Scientist: The target is a phage repressor protein from Halobacteria, possibly a single domain of it.

Its sequence is: MRPTPGWMTMTDLVILEFLNDYNLELAPKPLYRNLNRHGHDIGYSTVRGRLPELAEKGLLVKDSDGYYQLSDLGREYLTGDIDADELEDA

The starting minibinder, 70 residues long, is: SPAELLAIAKALIEELRQYLSGETLRRMLRNVEEVADSEEFLEVQVPALRDIVEDARENAEERARKKRNR

This is the structural model for those sequences.
């Protein structure tokens, strides 16, 4: 199991890994549909609520159209190049 | 094949040109091109792009309908 900062939820990890695994950039509704298509039973409101939080922590980048993709920091976290402790104070 | 899936993905991104900013489109195209040789990745990206197109089209149609009805 990957160590996580205290603020990070399981939904956050699922979102980050999904976007990273498939090199995707998605708006909340398409992301919700695709997470569920791939077996992740997560509600739309939960997905929509977590995306801004992940962007504020610097793990996702939100564009002017409301689309999110993994940031360089997010990729470094998922690969283990930075520790969960480094994200705790971000 | 990866070539056929790549062509589909690029066509879907072209449809988005009427709905999304050039910045977003360039990133989507770059993301697709980075996995252009991977059938596995493209098999995930194409349905995601179809969902994006449907969502963008629905939002644009709803905005246009509201303007006409009010």
């Amino acid at each position: 199991m990957r160590p996580t900062p205290g603020w990070m939820t399981m939904t956050d990890l699922v979102i980050l890994e999904f976007l990273n695994d498939y090199n995707l950039e998605l708006a909340p509704k398409p992301l919700y549909r695709n997470l569920n298509r791939h077996g992740h039973d997560i509600g739309y409101s939960t997905v929509r609520g977590r995306l801004p939080e992940l962007a504020e922590k610097g793990l996702l980048v939100k564009d002017s159209d409301g689309y999110y993709q993994l940031s360089d920091l997010g990729r470094e976290y998922l690969t283990g190049d930075i520790d969960a402790d480094e994200l705790e104070d971000a | 094949s990866p070539a056929e899936l790549l062509a589909i993905a690029k066509a879907l991104i072209e449809e988005l040109r009427q709905y999304l900013s050039g910045e977003t489109l360039r990133r989507m195209l770059r993301n697709v091109e980075e996995v252009a040789d991977s059938e596995e990745f493209l098999e995930v990206q194409v349905p995601a792009l179809r969902d994006i197109v449907e969502d963008a089209r629905e939002n644009a149609e709803e905005r246009a309908r509201k303007k006409r009805n009010r």

What does the site look like?

Colleague: The target offers nonpolar surface at Tyr22, Leu26, Pro30 and Tyr67, basic side chains at Lys29, Arg33 and Arg37, and acidic ones at Glu25, Asp63 and Asp65. The binder meets it with helices 2 and 3 and the loop before helix 2. All the structures and outcomes here are computed predictions, with no experiment behind them. Each variant is compared with the working design, the best one so far.

Scientist: What does Asp51Ser do?

Colleague: It underperforms the starting design in silico by a wide margin. Asp51, in helix 3, forms a salt bridge with target Arg37, hydrogen-bonds to Asn34 and rests against Pro30 and Arg33. Serine keeps only the hydrogen bond. Binder Glu58 gains a salt bridge to target Arg33, but that apparently cannot replace an acid at position 51.

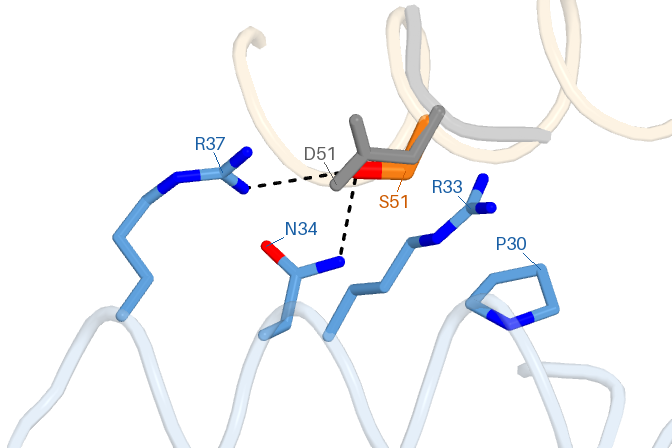
Asp51Ser, with the old side chain gray, the new one orange, and target Pro30, Arg33, Asn34 and Arg37 blue. The close-ups each come from a single predicted structure, whose polar contacts are dashed; the text goes by what most predictions agree on, which may be fewer bonds.

Scientist: And Asp55Thr, a turn further along?

Colleague: Predicted affinity is far lower. Asp55 lies against target Lys29 and Pro30, while the variant cannot be placed reliably. Losing an acid near lysine may matter, as may threonine's poorer fit in helices.

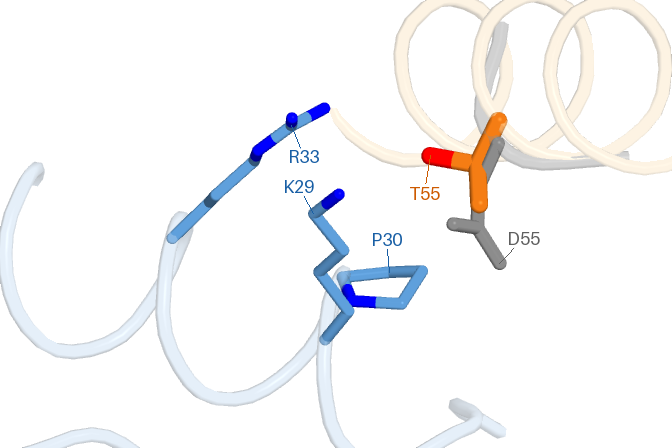
Asp55Thr laid onto the earlier pose, beside target Lys29, Pro30 and Arg33.

Scientist: How about Ile52Phe?

Colleague: It underperforms heavily in silico. Ile52, also in helix 3, sits among target Leu26, Pro30 and Tyr67. A rigid ring may be too large for that space, though there is no trustworthy pose to confirm it.

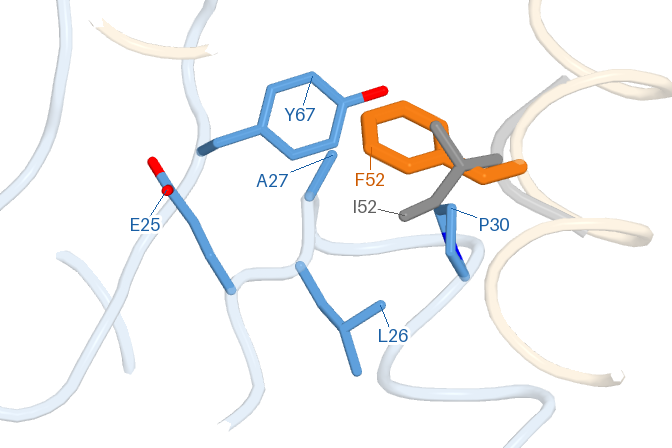
Ile52Phe superimposed on the earlier pose, with target Leu26, Pro30 and Tyr67.

Scientist: What happens with Val44Phe?

Colleague: Predicted affinity is lower. From helix 3, valine touches target Tyr22, and phenylalanine reaches His38 as well. Binder Arg27 and Pro47 also gain contacts with target Glu25 and Arg37, respectively. These additions do not explain the decline.

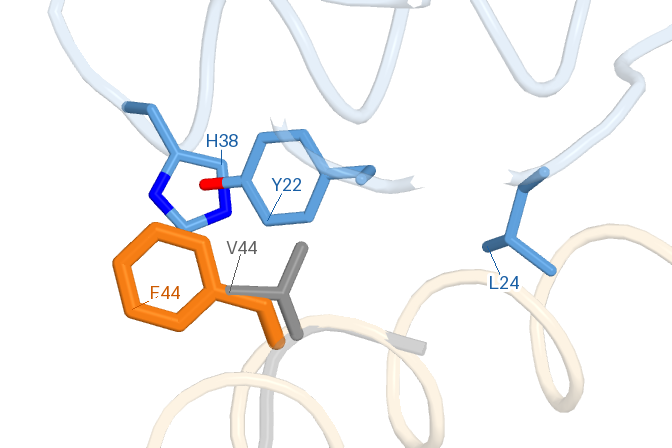
Val44Phe beside target Tyr22, Leu24 and His38.

Scientist: And Thr24Tyr + Val35Leu, in helix 2?

Colleague: The pair greatly underperforms in silico. Thr24 hydrogen-bonds to target Asp63 and Asp65, whereas Val35 has no stable contact. Tyrosine probably cannot put its hydroxyl in the same place, but the variant's pose is uncertain and neither substitution is isolated.

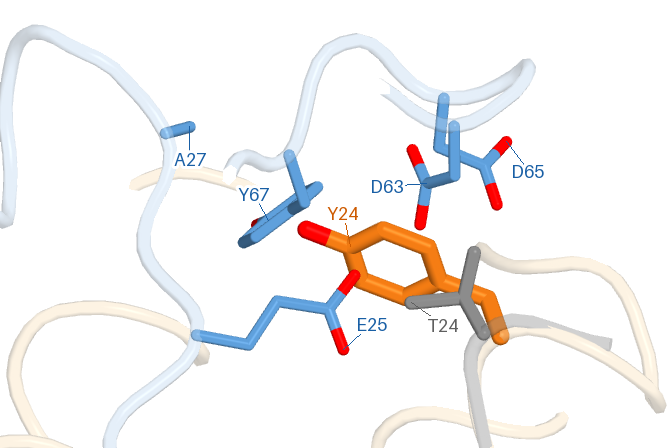
Thr24Tyr laid onto the earlier pose, near target Asp63, Asp65 and Tyr67.

Scientist: What about Leu20Asp + Val44Met?

Colleague: Predicted affinity is about the same, so the working design stays. Like leucine, Asp20 in the loop touches target Asp65 and Tyr67. It adds a hydrogen bond to the tyrosine but brings negative charge close to Asp65. Met44 extends beyond target Tyr22 to Phe18, Leu24 and His38, while binder Asn31 loses its packing against target Asn23. Gains and costs may cancel.

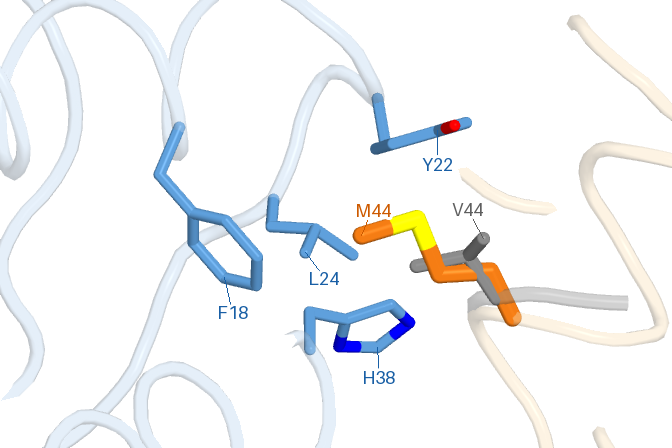
Val44Met among target Phe18, Tyr22, Leu24 and His38.

Scientist: How does Asn31Phe + Asp51Ser fare?

Colleague: Its predicted affinity is far lower, and no dependable pose emerges. Asn31, in helix 2, normally lies against target Asn23 and makes a backbone hydrogen bond with it. Since Asp51Ser is very costly alone, this says little about phenylalanine.

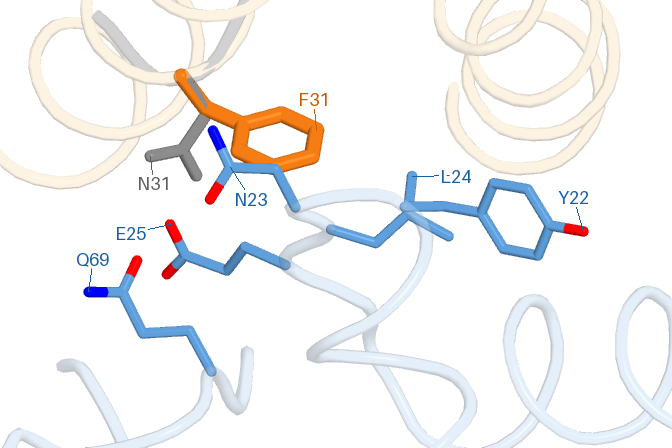
Asn31Phe overlaid on the earlier pose, near target Asn23, Glu25 and Gln69.

Scientist: And Ser21Thr + Glu58Gly?

Colleague: It roughly ties in silico and is not kept. Threonine preserves the loop serine's backbone and side-chain hydrogen bonds to target Asp65 and adds some packing. Glu58, in helix 3, only grazes target Lys29 and Arg33 here, so glycine probably forfeits little.

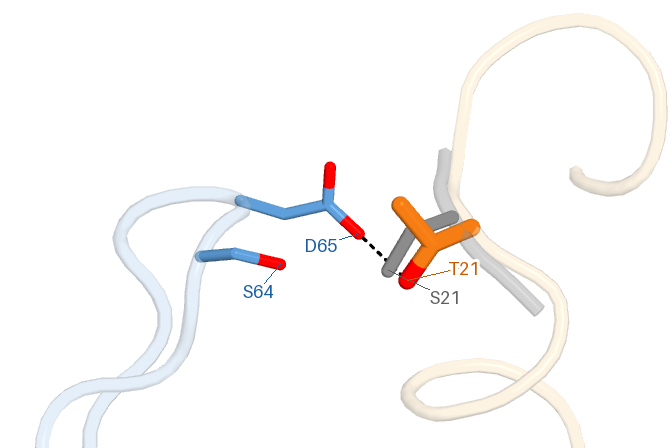
Ser21Thr beside target Ser64 and Asp65.

Scientist: What does Leu20Arg give?

Colleague: Lower predicted affinity. Arginine retains the contacts with target Asp65 and Tyr67 and hydrogen-bonds to the latter, but forms no salt bridge with the aspartate. The contacts leave the loss unexplained.

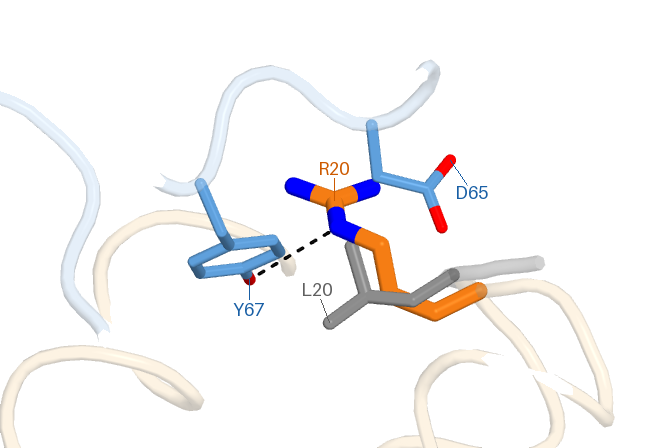
Leu20Arg next to target Asp65 and Tyr67.

Scientist: How about Leu6Phe + Ile52Ser?

Colleague: It outperforms the start in silico and becomes the working design. Position 6, in helix 1, has no lasting target contact with either side chain. Ser52 only brushes target Leu26, Pro30 and Tyr67, which isoleucine pressed against, and binder Ala48 now meets that leucine. A smaller residue may let helix 3 settle better, although Phe6 could contribute too.

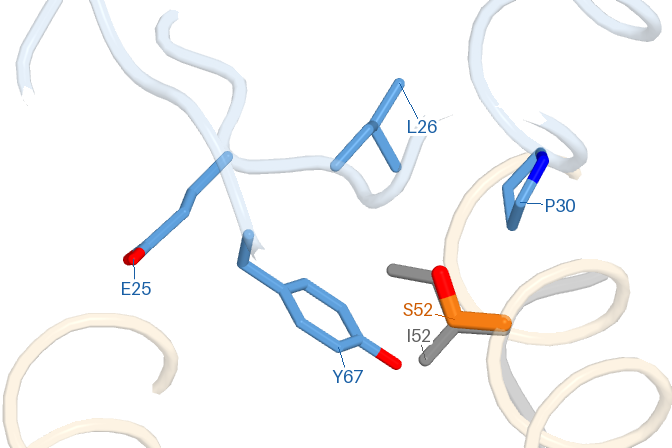
Ile52Ser facing target Glu25, Leu26, Pro30 and Tyr67.

Scientist: And Phe41Lys?

Colleague: Predicted affinity is higher, and the substitution is carried forward. In the working design, Phe41 in helix 3 only skims target Asp21 and Tyr22, whereas lysine lies against the tyrosine. Its flexible chain may fit better, and its charge may suit the nearby aspartate, though no salt bridge appears.

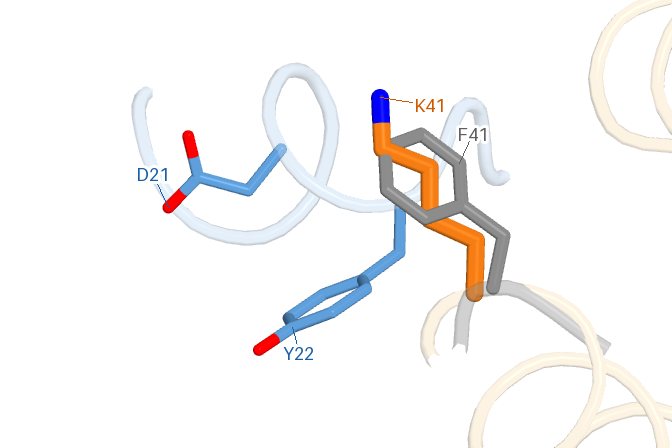
Phe41Lys beside target Asp21 and Tyr22.

Scientist: What comes of Leu20His + Val44Gln?

Colleague: It underperforms sharply in silico. Both residues keep their predecessors' contacts and add hydrogen bonds, His20 to target Tyr67 and Gln44 to target His38. However, binder Lys41 comes away from target Tyr22. That loss, or the cost of burying polar groups, could outweigh the new bonds.

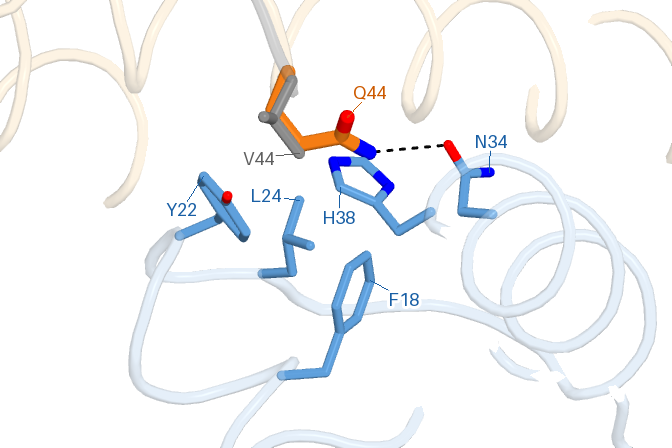
Val44Gln among target Phe18, Tyr22, Leu24, Asn34 and His38.

Scientist: What about Glu40Arg?

Colleague: Predicted affinity hardly moves, and glutamate stays. Either side chain at this helix 3 position scarcely reaches target Tyr22, which may be why reversing the charge matters little.

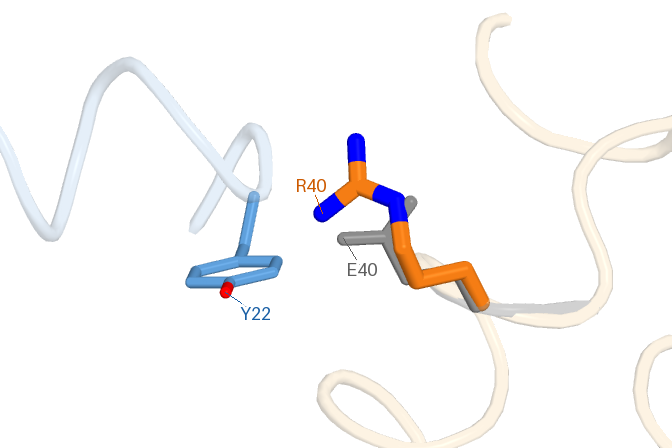
Glu40Arg near target Tyr22.

Scientist: And Arg27Thr + Arg70Gln?

Colleague: This variant outperforms the working design in silico and replaces it. Arg27, in helix 2, forms salt bridges with target Glu25 and Asp63. Threonine gives those up and nestles against Glu25, while binder Thr24 gains contact with target Tyr67. Closer packing may be worth more than those ion pairs. Position 70, at the binder's end, has no steady contact either way, but its contribution cannot be separated.

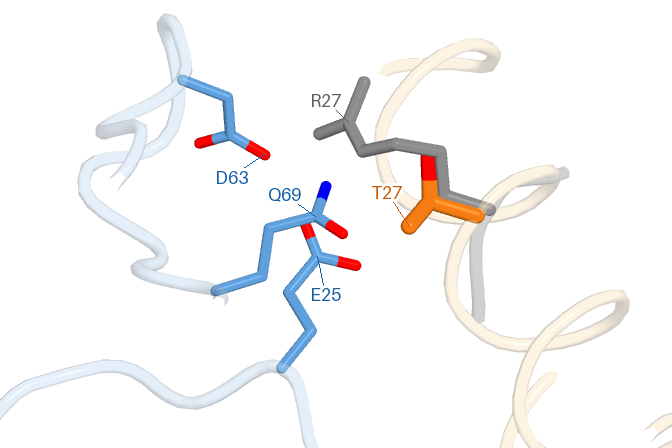
Arg27Thr with target Glu25, Asp63 and Gln69.

Scientist: How does Thr27Gln + Val44Thr do?

Colleague: Predicted affinity is much lower. Gln27 loses target Glu25, and Thr44 leaves target Tyr22 and His38 for Trp7, Thr9 and the backbone of Gly6. Binder Lys41 and Glu58 also lose their target partners, Tyr22 and Lys29. The binder is modelled in a different pose, and either substitution could be responsible.

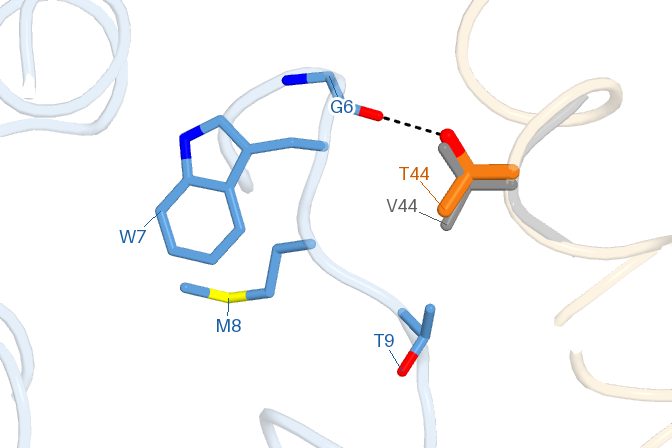
Val44Thr with the old binder laid onto the new pose, near target Gly6, Trp7, Met8 and Thr9.

Scientist: What does Glu40Ile do?

Colleague: It performs about equally in silico and is not adopted. Glutamate's faint contact with target Tyr22 disappears, and isoleucine finds no steady partner, as suits a peripheral position.

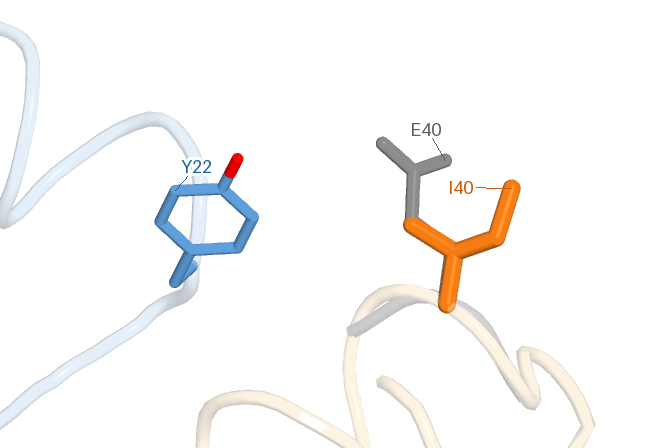
Glu40Ile near target Tyr22.

Scientist: And Glu40Arg + Glu54Ser?

Colleague: Predicted affinity is essentially unchanged, so neither is kept. Arg40 again just skims target Tyr22. Serine removes the salt bridge from Glu54, in helix 3, to target Arg33, suggesting that this pairing is dispensable.

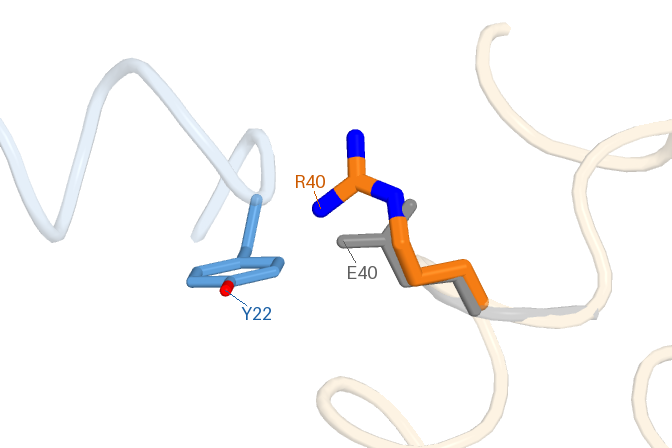
Glu40Arg shown with target Tyr22.

Scientist: What about Leu20Pro + Ser52Asn?

Colleague: It underperforms in silico. Pro20 keeps target Asp65 but loses Tyr67. Asn52 presses on target Leu26, Pro30 and Tyr67 and hydrogen-bonds to the backbone of Glu25 and Ala27, while the contacts of binder helix 2 rearrange. Proline may distort the loop, or asparagine may undo the fit that serine allows.

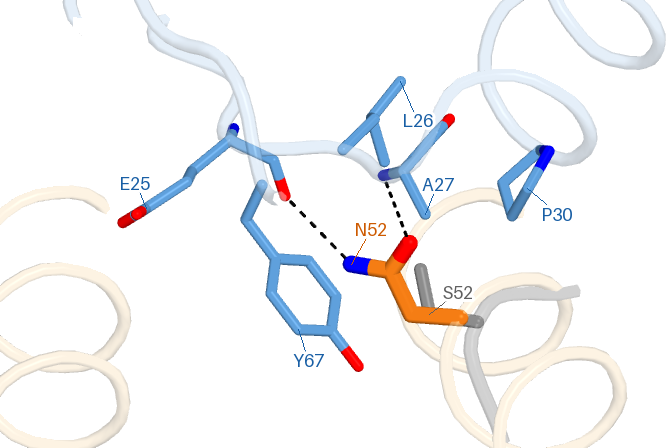
Ser52Asn among target Glu25, Leu26, Ala27, Pro30 and Tyr67.

Scientist: Which design is best overall?

Colleague: The one carrying Leu6Phe + Arg27Thr + Phe41Lys + Ile52Ser + Arg70Gln. It far outperforms the start in silico, and its interface is confidently predicted.

Its sequence is: SPAELFAIAKALIEELRQYLSGETLRTMLRNVEEVADSEEKLEVQVPALRDSVEDARENAEERARKKRNQ

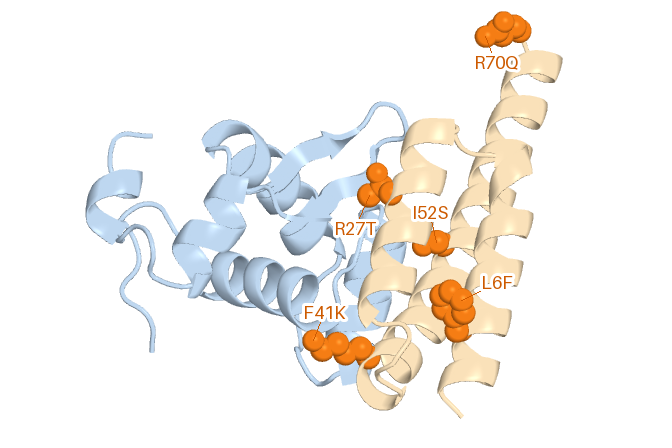
The final complex, with the target pale blue, the binder pale orange and the side chains that differ from the start as orange spheres.

Scientist: So what does this target want from a binder?

Colleague: The predictions favor aspartates at binder positions 51 and 55, facing the basic patch around target Pro30, while the acid at 54 seems optional. Beside target Tyr22, they favor lysine at 41 and valine at 44, where methionine may also be tolerated. From paired substitutions, they lean toward compact side chains at 52 and 27, namely serine and threonine. The favored design also retains Leu20 and Met28 against target Tyr67, the small hydroxyl residues Ser21 and Thr24 at target Asp65, and polar Asn31, Glu34 and Gln45 around target Asn23.

They disfavor serine at binder position 51, threonine at 55, phenylalanine at 44 or 52, and arginine at 20. Less certainly, they disfavor polar residues at 44 and tyrosine at 24. On this surface, extra contacts or hydrogen bonds alone are a poor guide to predicted affinity.